# Fitting a nanobody to a face of mixed polarity

A protein surface that mixes greasy side chains with charged ones poses an awkward problem: a binder must cover the nonpolar parts without burying polar groups that have no partner. The target here, a SOCS box domain-containing protein from Aeromonas, presented such a surface across several strands and their flanking loops.

Target sequence: MLPLIFATLLLINDPKPTMEAQDICEQFVRTRIEIASFDEISALPIPQKVGEWLVEGQVKGPEGPLLFACHLDHQAERWILLNFSLWAPQPIKEV

Starting nanobody: EVQLVESGGRLVRTGGSLRLSCAASGFTSSINFMGWFRQAPGKEREVVAAIHNHIRLTWHADFVKGRFTISRDNAKNTVYLQMNSLKPEDTAVYYCAAASRIRRLEDADYWGQGTQVTVSS

Computed backbone of the complex, before any changes:
């Protein structure tokens, strides 16, 4: 079944590349927030984009929580940052 | 509350083009992805395309690569699906969806009402 195969591929991640992706993304976050405390971080390969990874998470910044994402490419033991964003959470609009 | 409203579904001929729109309201920055799913009668719902709200990252299912393109207008909180070279197999209800994080593409948290696309031979 496609959903089970898809989930299995994500769960069979070699822990070394997953940890490397997270470490690389954390390094980029630390260039923007000198003292960062990470609350959540996850790294997953992007389906059908061989070698590409998405890292997402949340960090405690000096002015409150921040969200982040890194789009990485992993080829031949080398990591390339394709895109990066860091943003503040916004409250849900009640009106 | 996040609300997603689709528009643009209609009857088109094989080989034609169509653009779907999904306007989002009540949106929060914790929603990282928006995307399009489709479901034909008697079939399982399947992901068509997805876009990240905060970085330039898009994904398209293999069965639509080269024909469909997802895009986003951040100022309007609107996501589009440009559908070209339409085939009868593309006939389905198309749903806009939004998710907080990509864990599985099928795990959307919010769904629109759907818009019918019908491709005639």
């Amino acid at each position: 079944m496609l959903p089970l195969i898809f989930a299995t591929l994500l769960l069979i991640n070699d822990p070394k590349p997953t940890m490397e992706a997270q470490d690389i993304c954390e390094q980029f976050v630390r260039t923007r927030i000198e003292i960062a405390s990470f609350d959540e971080i996850s790294a997953l390969p992007i389906p059908q984009k061989v070698g590409e990874w998405l890292v997402e998470g949340q960090v405690k910044g000096p002015e409150g929580p921040l969200l982040f994402a890194c789009h990485l490419d992993h080829q031949a033991e080398r990591w390339i940052l394709l895109n990066f964003s860091l943003w503040a959470p916004q409250p849900i609009k009640e009106v | 509350e996040v609300q997603l409203v689709e528009s643009g579904g209609r009857l088109v001929r094989t080989g034609g083009s169509l653009r779907l729109s999904c306007a989002a309201s009540g949106f929060t920055s914790s929603i990282n992805f928006m995307g399009w799913f489709r479901q034909a009668p008697g079939k399982e719902r399947e992901v068509v395309a997805a876009i990240h709200n905060h970085i330039r990252l898009t994904w398209h299912a293999d069965f639509v690569k080269g024909r469909f393109t997802i895009s986003r207008d951040n100022a309007k909180n609107t996501v589009y699906l440009q559908m070209n070279s339409l085939k009868p197999e593309d006939t389905a209800v198309y749903y806009c969806a939004a998710a907080s994080r990509i864990r599985r593409l099928e795990d959307a948290d919010y769904w629109g009402q759907g818009t019918q696309v019908t491709v005639s031979s």

Every structure and binding outcome below was computed, and none was measured. A script chose each round's mutations and applied them to the parent sequence, the best design up to that point. Residues are numbered sequentially along each chain, without an antibody numbering scheme, and mutated positions always belong to the binder.

## Round 1

The first mutation was R to P at position 56, in CDR2, where arginine only grazed target H71 and N83. The variant was predicted to bind more tightly and became the parent sequence. Proline rested against N83, and binder I102 gained contact with target L44. The rigid ring may have steadied the loop.

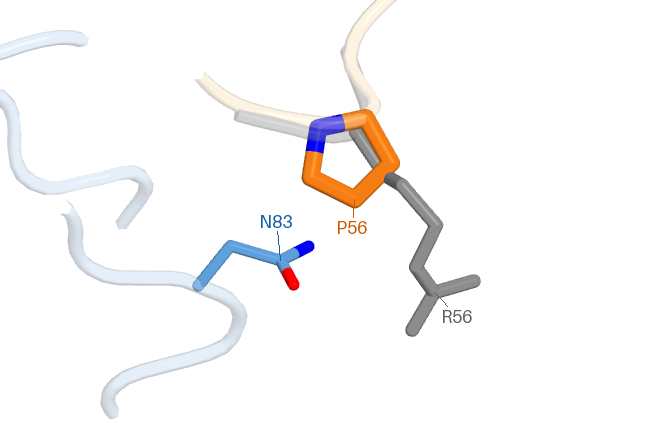
R to P at position 56, with the old side chain in gray, the new one in orange and target N83 in blue. Here and below, any dashes link polar atoms that lie close in one sampled model; the discussion ignores those that don't recur across predictions.

## Round 2

F to T at position 33 removed a CDR1 ring that lay against target L54. Predicted binding hardly changed, and the parent sequence stayed. Threonine made no lasting contact, suggesting that the ring had contributed little.

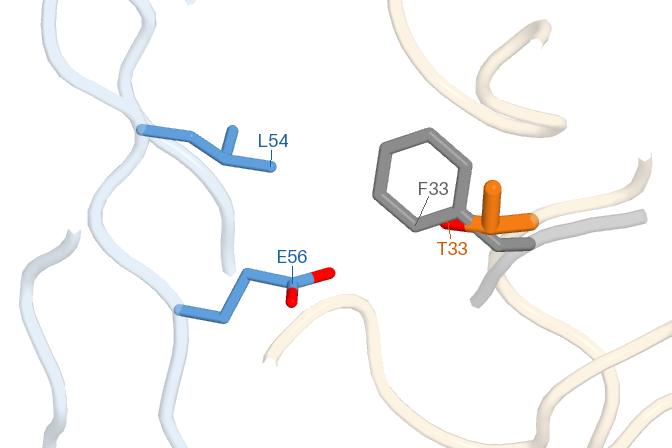
F to T at position 33, near target L54 and E56.

## Round 3

P to H at position 56 came with R to E at position 101, in CDR3. Proline had touched target N83, while arginine formed a salt bridge with target E40 and a hydrogen bond with S42.

The pair was expected to hurt. The binder shifted, leaving both new side chains barely in contact. Repulsion from E40 or a looser CDR2 could have been responsible.

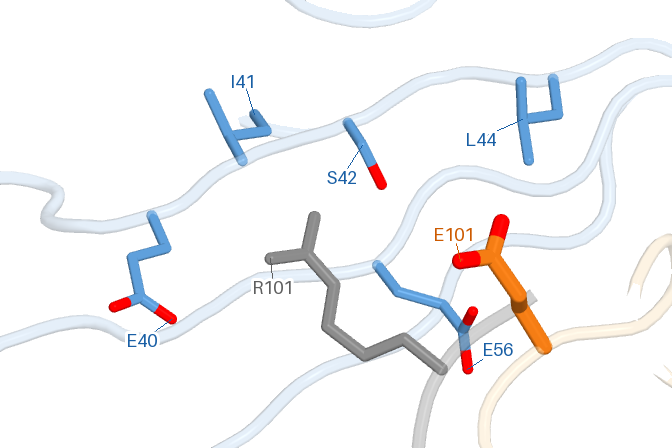
R to E at position 101, near target E40, S42 and L44.

## Round 4

This round made two mutations, I to F at position 55 and I to F at position 102. The first isoleucine sat against target A69, F84 and S85, the second against target L44 and L54.

The variant was far inferior by the score. Both rings reached more target residues than before, so the contacts alone did not explain the loss, though crowding was possible.

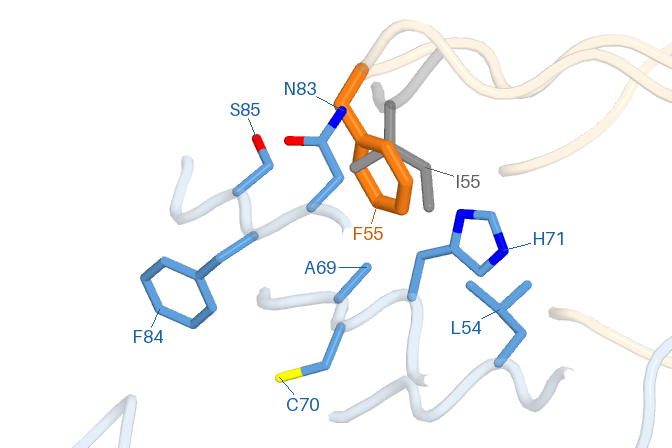
I to F at position 55, near target A69, H71, N83 and S85.

## Round 5

T to V at position 28 accompanied W to Y at position 59. Threonine skimmed the target's Q90 to I92 stretch; tryptophan covered target P47 and Q48 and hydrogen-bonded to the P47 backbone.

The design was about level by the score and was not kept. Valine met I92, while tyrosine held P47 without the hydrogen bond. A new backbone bond from binder H60 to Q48 may have compensated.

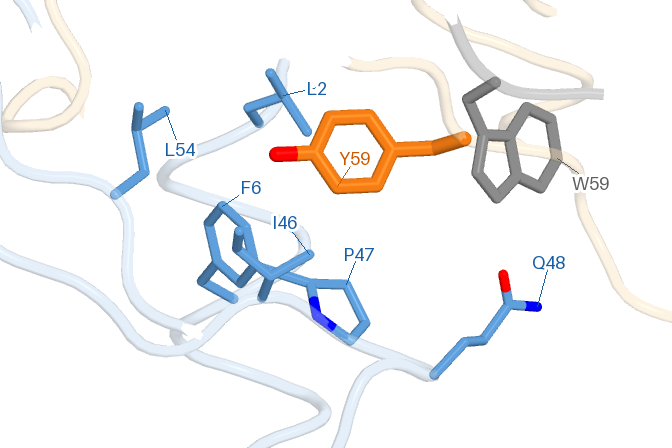
W to Y at position 59, near target I46, P47 and Q48.

## Round 6

Next came H to N at position 52 and R to S at position 101. The CDR2 histidine had touched target L54 and hydrogen-bonded to E56, and arginine had engaged target E40 and S42.

Predicted binding was far weaker, and the binder could not be placed reliably. Losing polar anchors on two loops might explain this, though the round did not separate their effects.

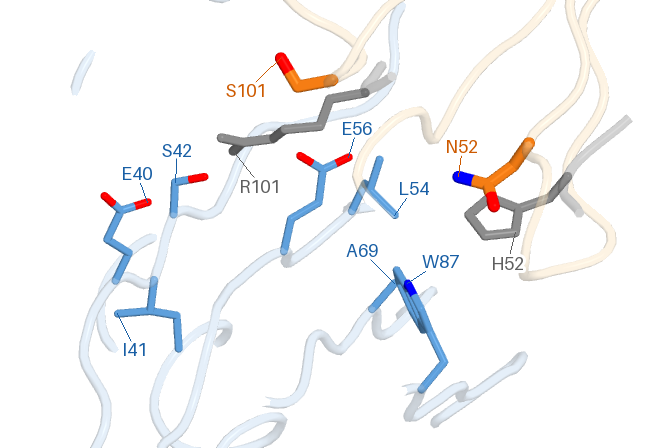
H to N at position 52 and R to S at position 101, near target E40, L54 and E56.

## Round 7

Three mutations arrived together: F to K at position 27, S to V at position 30 and H to V at position 54. Phenylalanine held target I92 through packing and a backbone bond, and serine brushed target L67. Histidine lay against target W87, hydrogen-bonding to it and, through the backbone, to S85.

The set was expected to hurt badly. The binder moved, K27 scarcely reached I92, V30 found no steady partner, and V54 kept only its packing against W87. The lost hydrogen bonds or aromatic surface probably mattered.

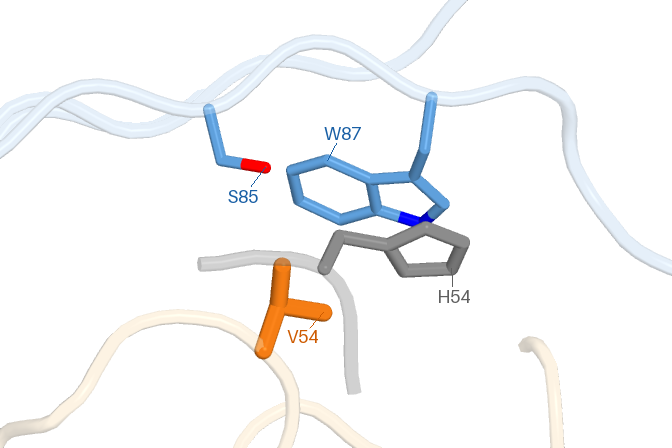
H to V at position 54, near target S85 and W87.

## Round 8

R to S at position 101, now alone, removed the side chain that engaged target E40 and S42. It was expected to make little difference, and the parent sequence stood. Serine merely grazed target E56, so the salt bridge appeared dispensable. That pointed to the loss of binder H52, alone or in combination, as the trouble in round 6.

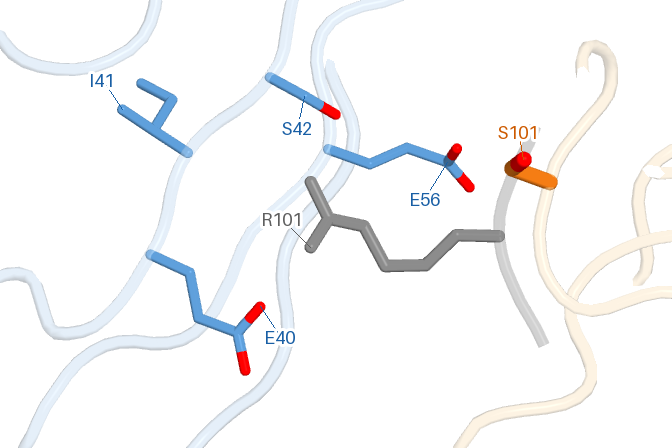
R to S at position 101, near target E40, S42 and E56.

## Round 9

F to V at position 33 again took the ring off target L54. The variant was predicted to bind about as well and was set aside. Valine had no stable contact, and binder N32 traded its hydrogen bond with target E56 for one with W87. Once more, the ring seemed optional.

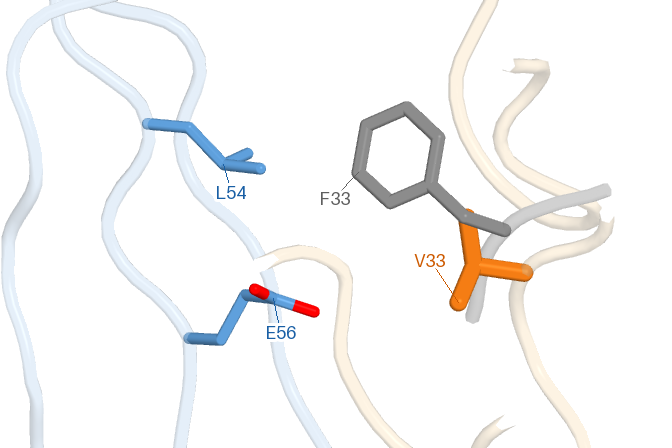
F to V at position 33, near target L54 and E56.

## Round 10

This round combined S to L at position 29, H to F at position 54 and I to G at position 102. Serine had touched target P89 and Q90 and made hydrogen bonds with W87 and Q90. Histidine had bonded to target S85 and W87, and isoleucine had covered target L44 and L54.

The trio was superior by the score and became the parent sequence. L29 kept the packing but lost the hydrogen bonds, F54 lay against W87 with the S85 backbone bond intact, and G102 made a backbone bond to target E56. Aromatic packing or a closer CDR3 approach may have helped, but neither was isolated.

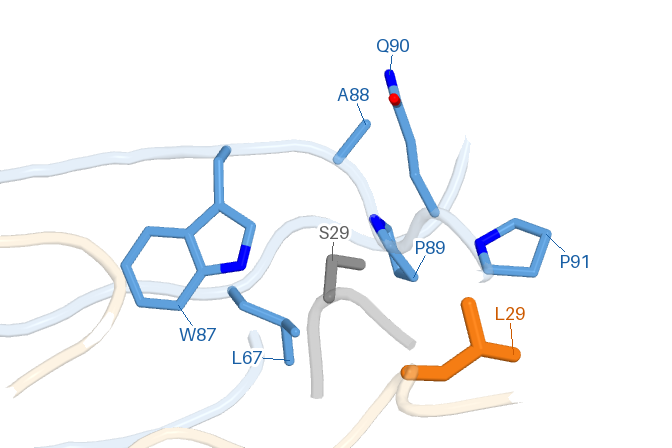
S to L at position 29, near target W87, P89 and Q90.

## Round 11

L to S at position 29 was paired with F to T at position 33. Leucine had rested on target P89 and Q90, and phenylalanine on target L54.

Predicted to bind more tightly, this became the new parent sequence. Serine kept leucine's partners, threonine brushed target E56, and binder I55 and L57 both gained contact with target H71, although binder W59 lost its hydrogen bond. A slimmer CDR1 perhaps let CDR2 settle differently.

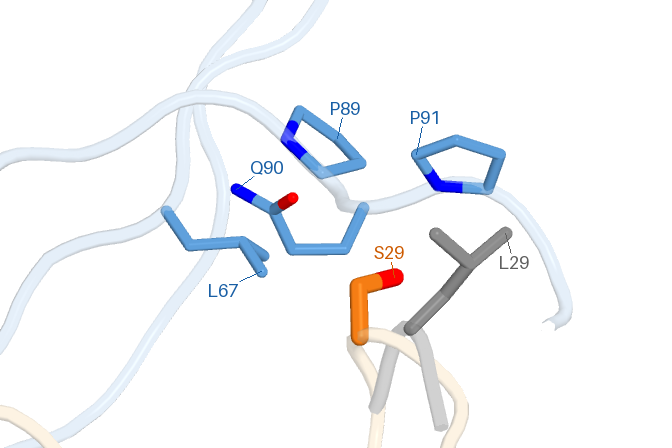
L to S at position 29, near target P89 and Q90.

## Round 12

N to M at position 32 and H to F at position 52 replaced two hydrogen-bond partners of target E56; the histidine also touched target L54. The result was far inferior by the score, with no trustworthy binding geometry. Neither new side chain could donate a hydrogen bond, which probably left the carboxylate unsatisfied.

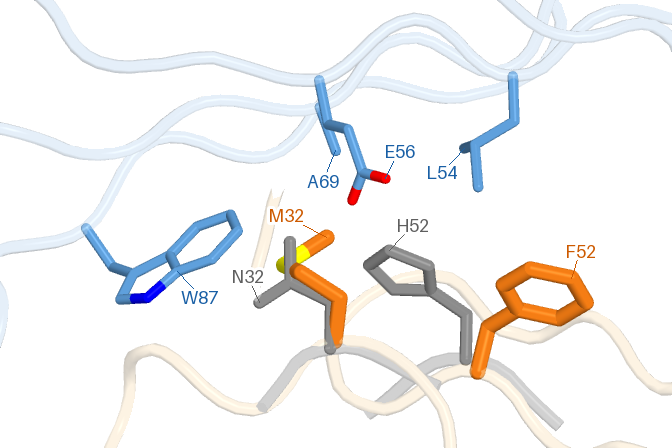
N to M at position 32 and H to F at position 52, near target L54, E56 and W87.

## Round 13

N to Y at position 32 came with W to L at position 59. Asparagine had bonded to target E56, and tryptophan had spanned target I46, P47 and K49.

The variant was predicted to bind much more weakly. Tyrosine touched target E56, L67 and W87 but hydrogen-bonded to the G57 backbone instead, while leucine missed P47. Either the lost E56 bond or the reduced loop coverage could have been costly.

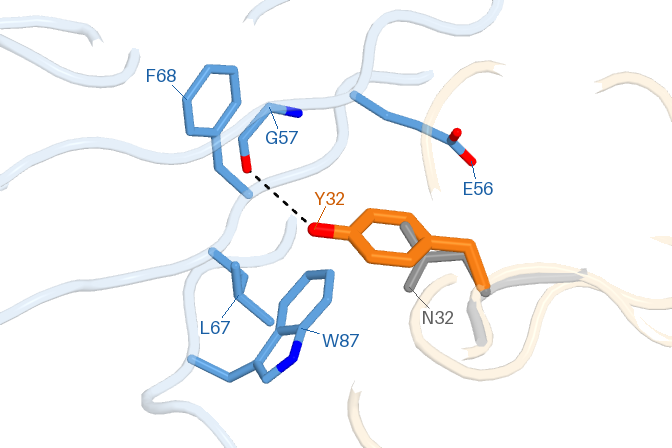
N to Y at position 32, near target E56, G57, L67 and W87.

## Round 14

S to L at position 29 was joined by I to W at position 55. Serine had contacted target P89 and Q90, and isoleucine target A69, H71, F84 and S85.

Together they were expected to hurt severely, and no dependable complex emerged. Since an earlier parent sequence had carried L29, tryptophan's bulk was the likelier cause.

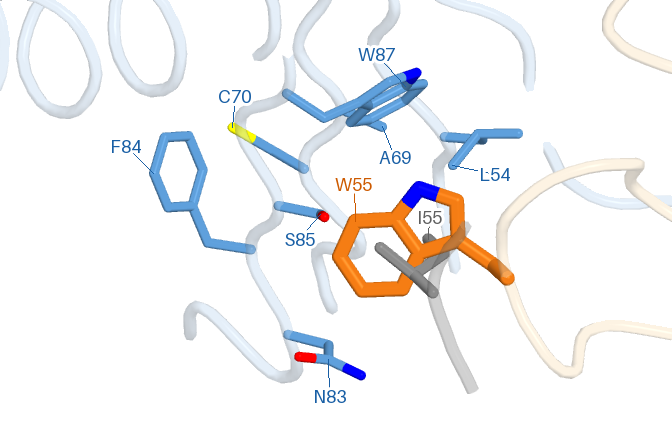
I to W at position 55, near target A69, F84 and S85.

## Round 15

I to F at position 55 changed only the residue nestled among target A69, H71, F84 and S85. Predicted binding fell sharply. The ring reached target L54 and N83, but binder F54 lost its backbone bond to S85 and binder P56 left N83. The larger side chain apparently displaced its neighbours, which would also fit rounds 4 and 14.

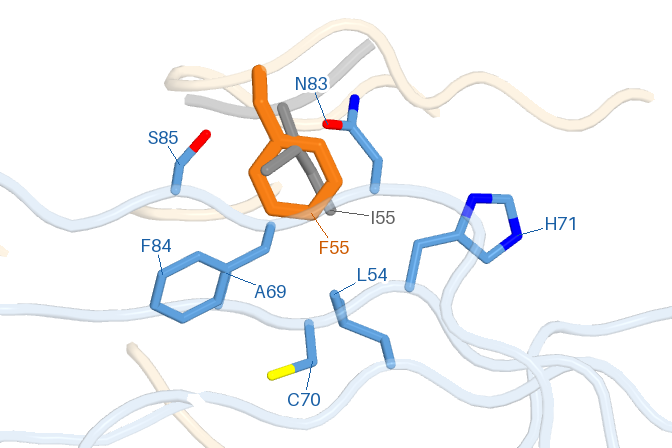
I to F at position 55, near target L54, A69, H71 and N83.

## Round 16

The mutations were F to N at position 54, R to Y at position 101 and G to R at position 102. On the target, phenylalanine had contacted S85 and W87, arginine E40, E56, Q58 and L67, and glycine E56.

This design was far inferior by the score. N54 kept the same partners, Y101 lay along target G57, Q58 and L67, and R102 took over the E40 salt bridge but lacked glycine's backbone bond. Losing that bond or the ring at position 54 may have outweighed the new contacts.

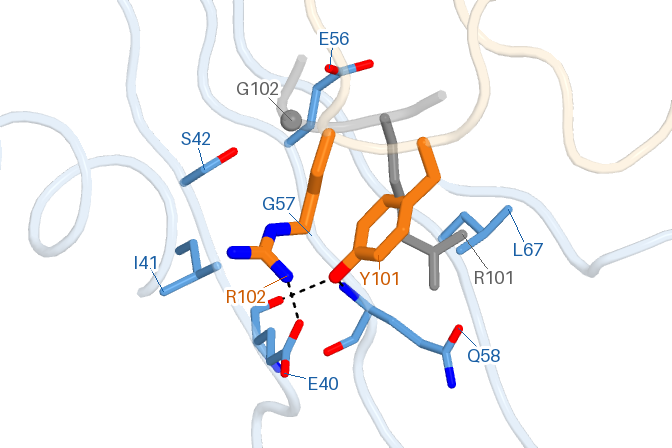
R to Y at position 101 and G to R at position 102, near target E40, E56 and Q58.

## Round 17

L to N at position 57 altered a CDR2 side chain seated among target I46, K49, L54 and H71. Much weaker binding was predicted, and the binder's placement became uncertain. Asparagine is close to leucine in size, so the likely problem was a polar amide in a largely greasy niche.

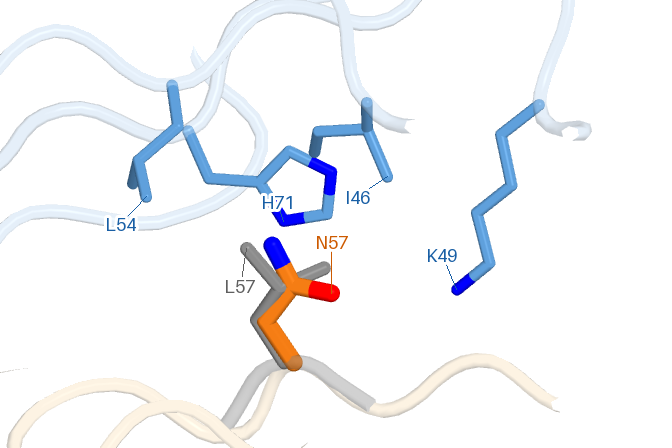
L to N at position 57, near target I46, K49, L54 and H71.

## Round 18

L to P at position 57 replaced the same leucine between target I46, K49, L54 and H71. The mutation was expected to hurt greatly. Proline retained only H71, probably because it was too short to fill the niche, and it may also have strained the loop.

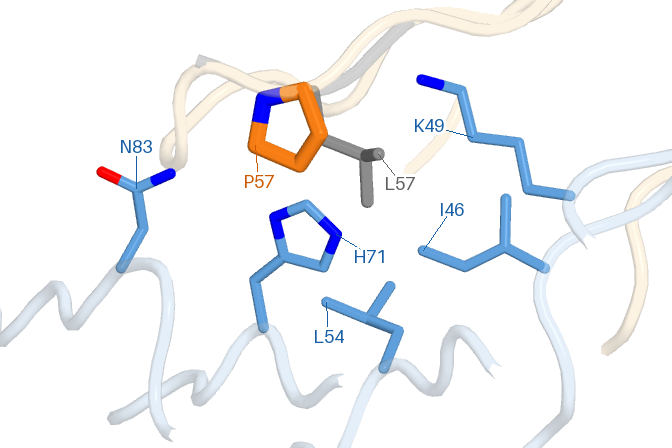
L to P at position 57, near target I46, L54, H71 and N83.

## What the predictions favor

The best design came from round 11 and was far superior to the start by the score. It differed from the start in carrying T33, F54, P56 and G102.

Final nanobody: EVQLVESGGRLVRTGGSLRLSCAASGFTSSINTMGWFRQAPGKEREVVAAIHNFIPLTWHADFVKGRFTISRDNAKNTVYLQMNSLKPEDTAVYYCAAASRGRRLEDADYWGQGTQVTVSS

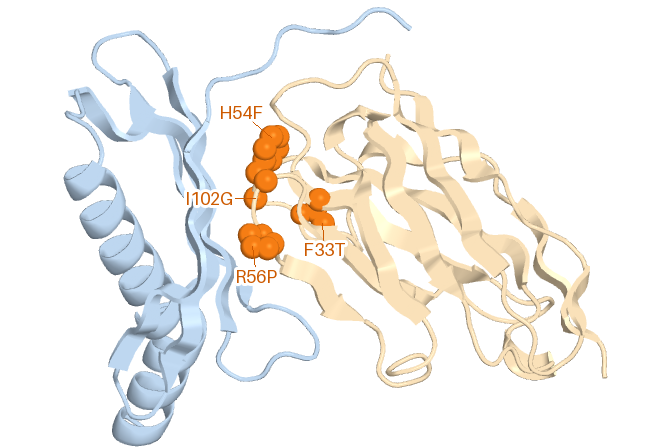
The final complex, with the target in pale blue, the binder in pale orange and side chains that differ from the start as orange spheres.

The predictions favored an interface carried by CDR2: a compact branched hydrophobe at binder position 55, leucine in the greasy niche at 57, and proline between them. Aromatic rings at 54 and 59 covered target W87 and the P47 loop, although the evidence for both came from combined mutations.

They also favored hydrogen-bond partners around target E56, supplied by binder N32, H52 and the backbone of G102, though none of these was changed alone. Small side chains sufficed at binder positions 29 and 33, and the salt bridge from 101 appeared optional when tested by itself. The changes to avoid were large aromatics at 55, asparagine or proline at 57, and probably an acid at 101 or anything that deprived target E56 of its partners.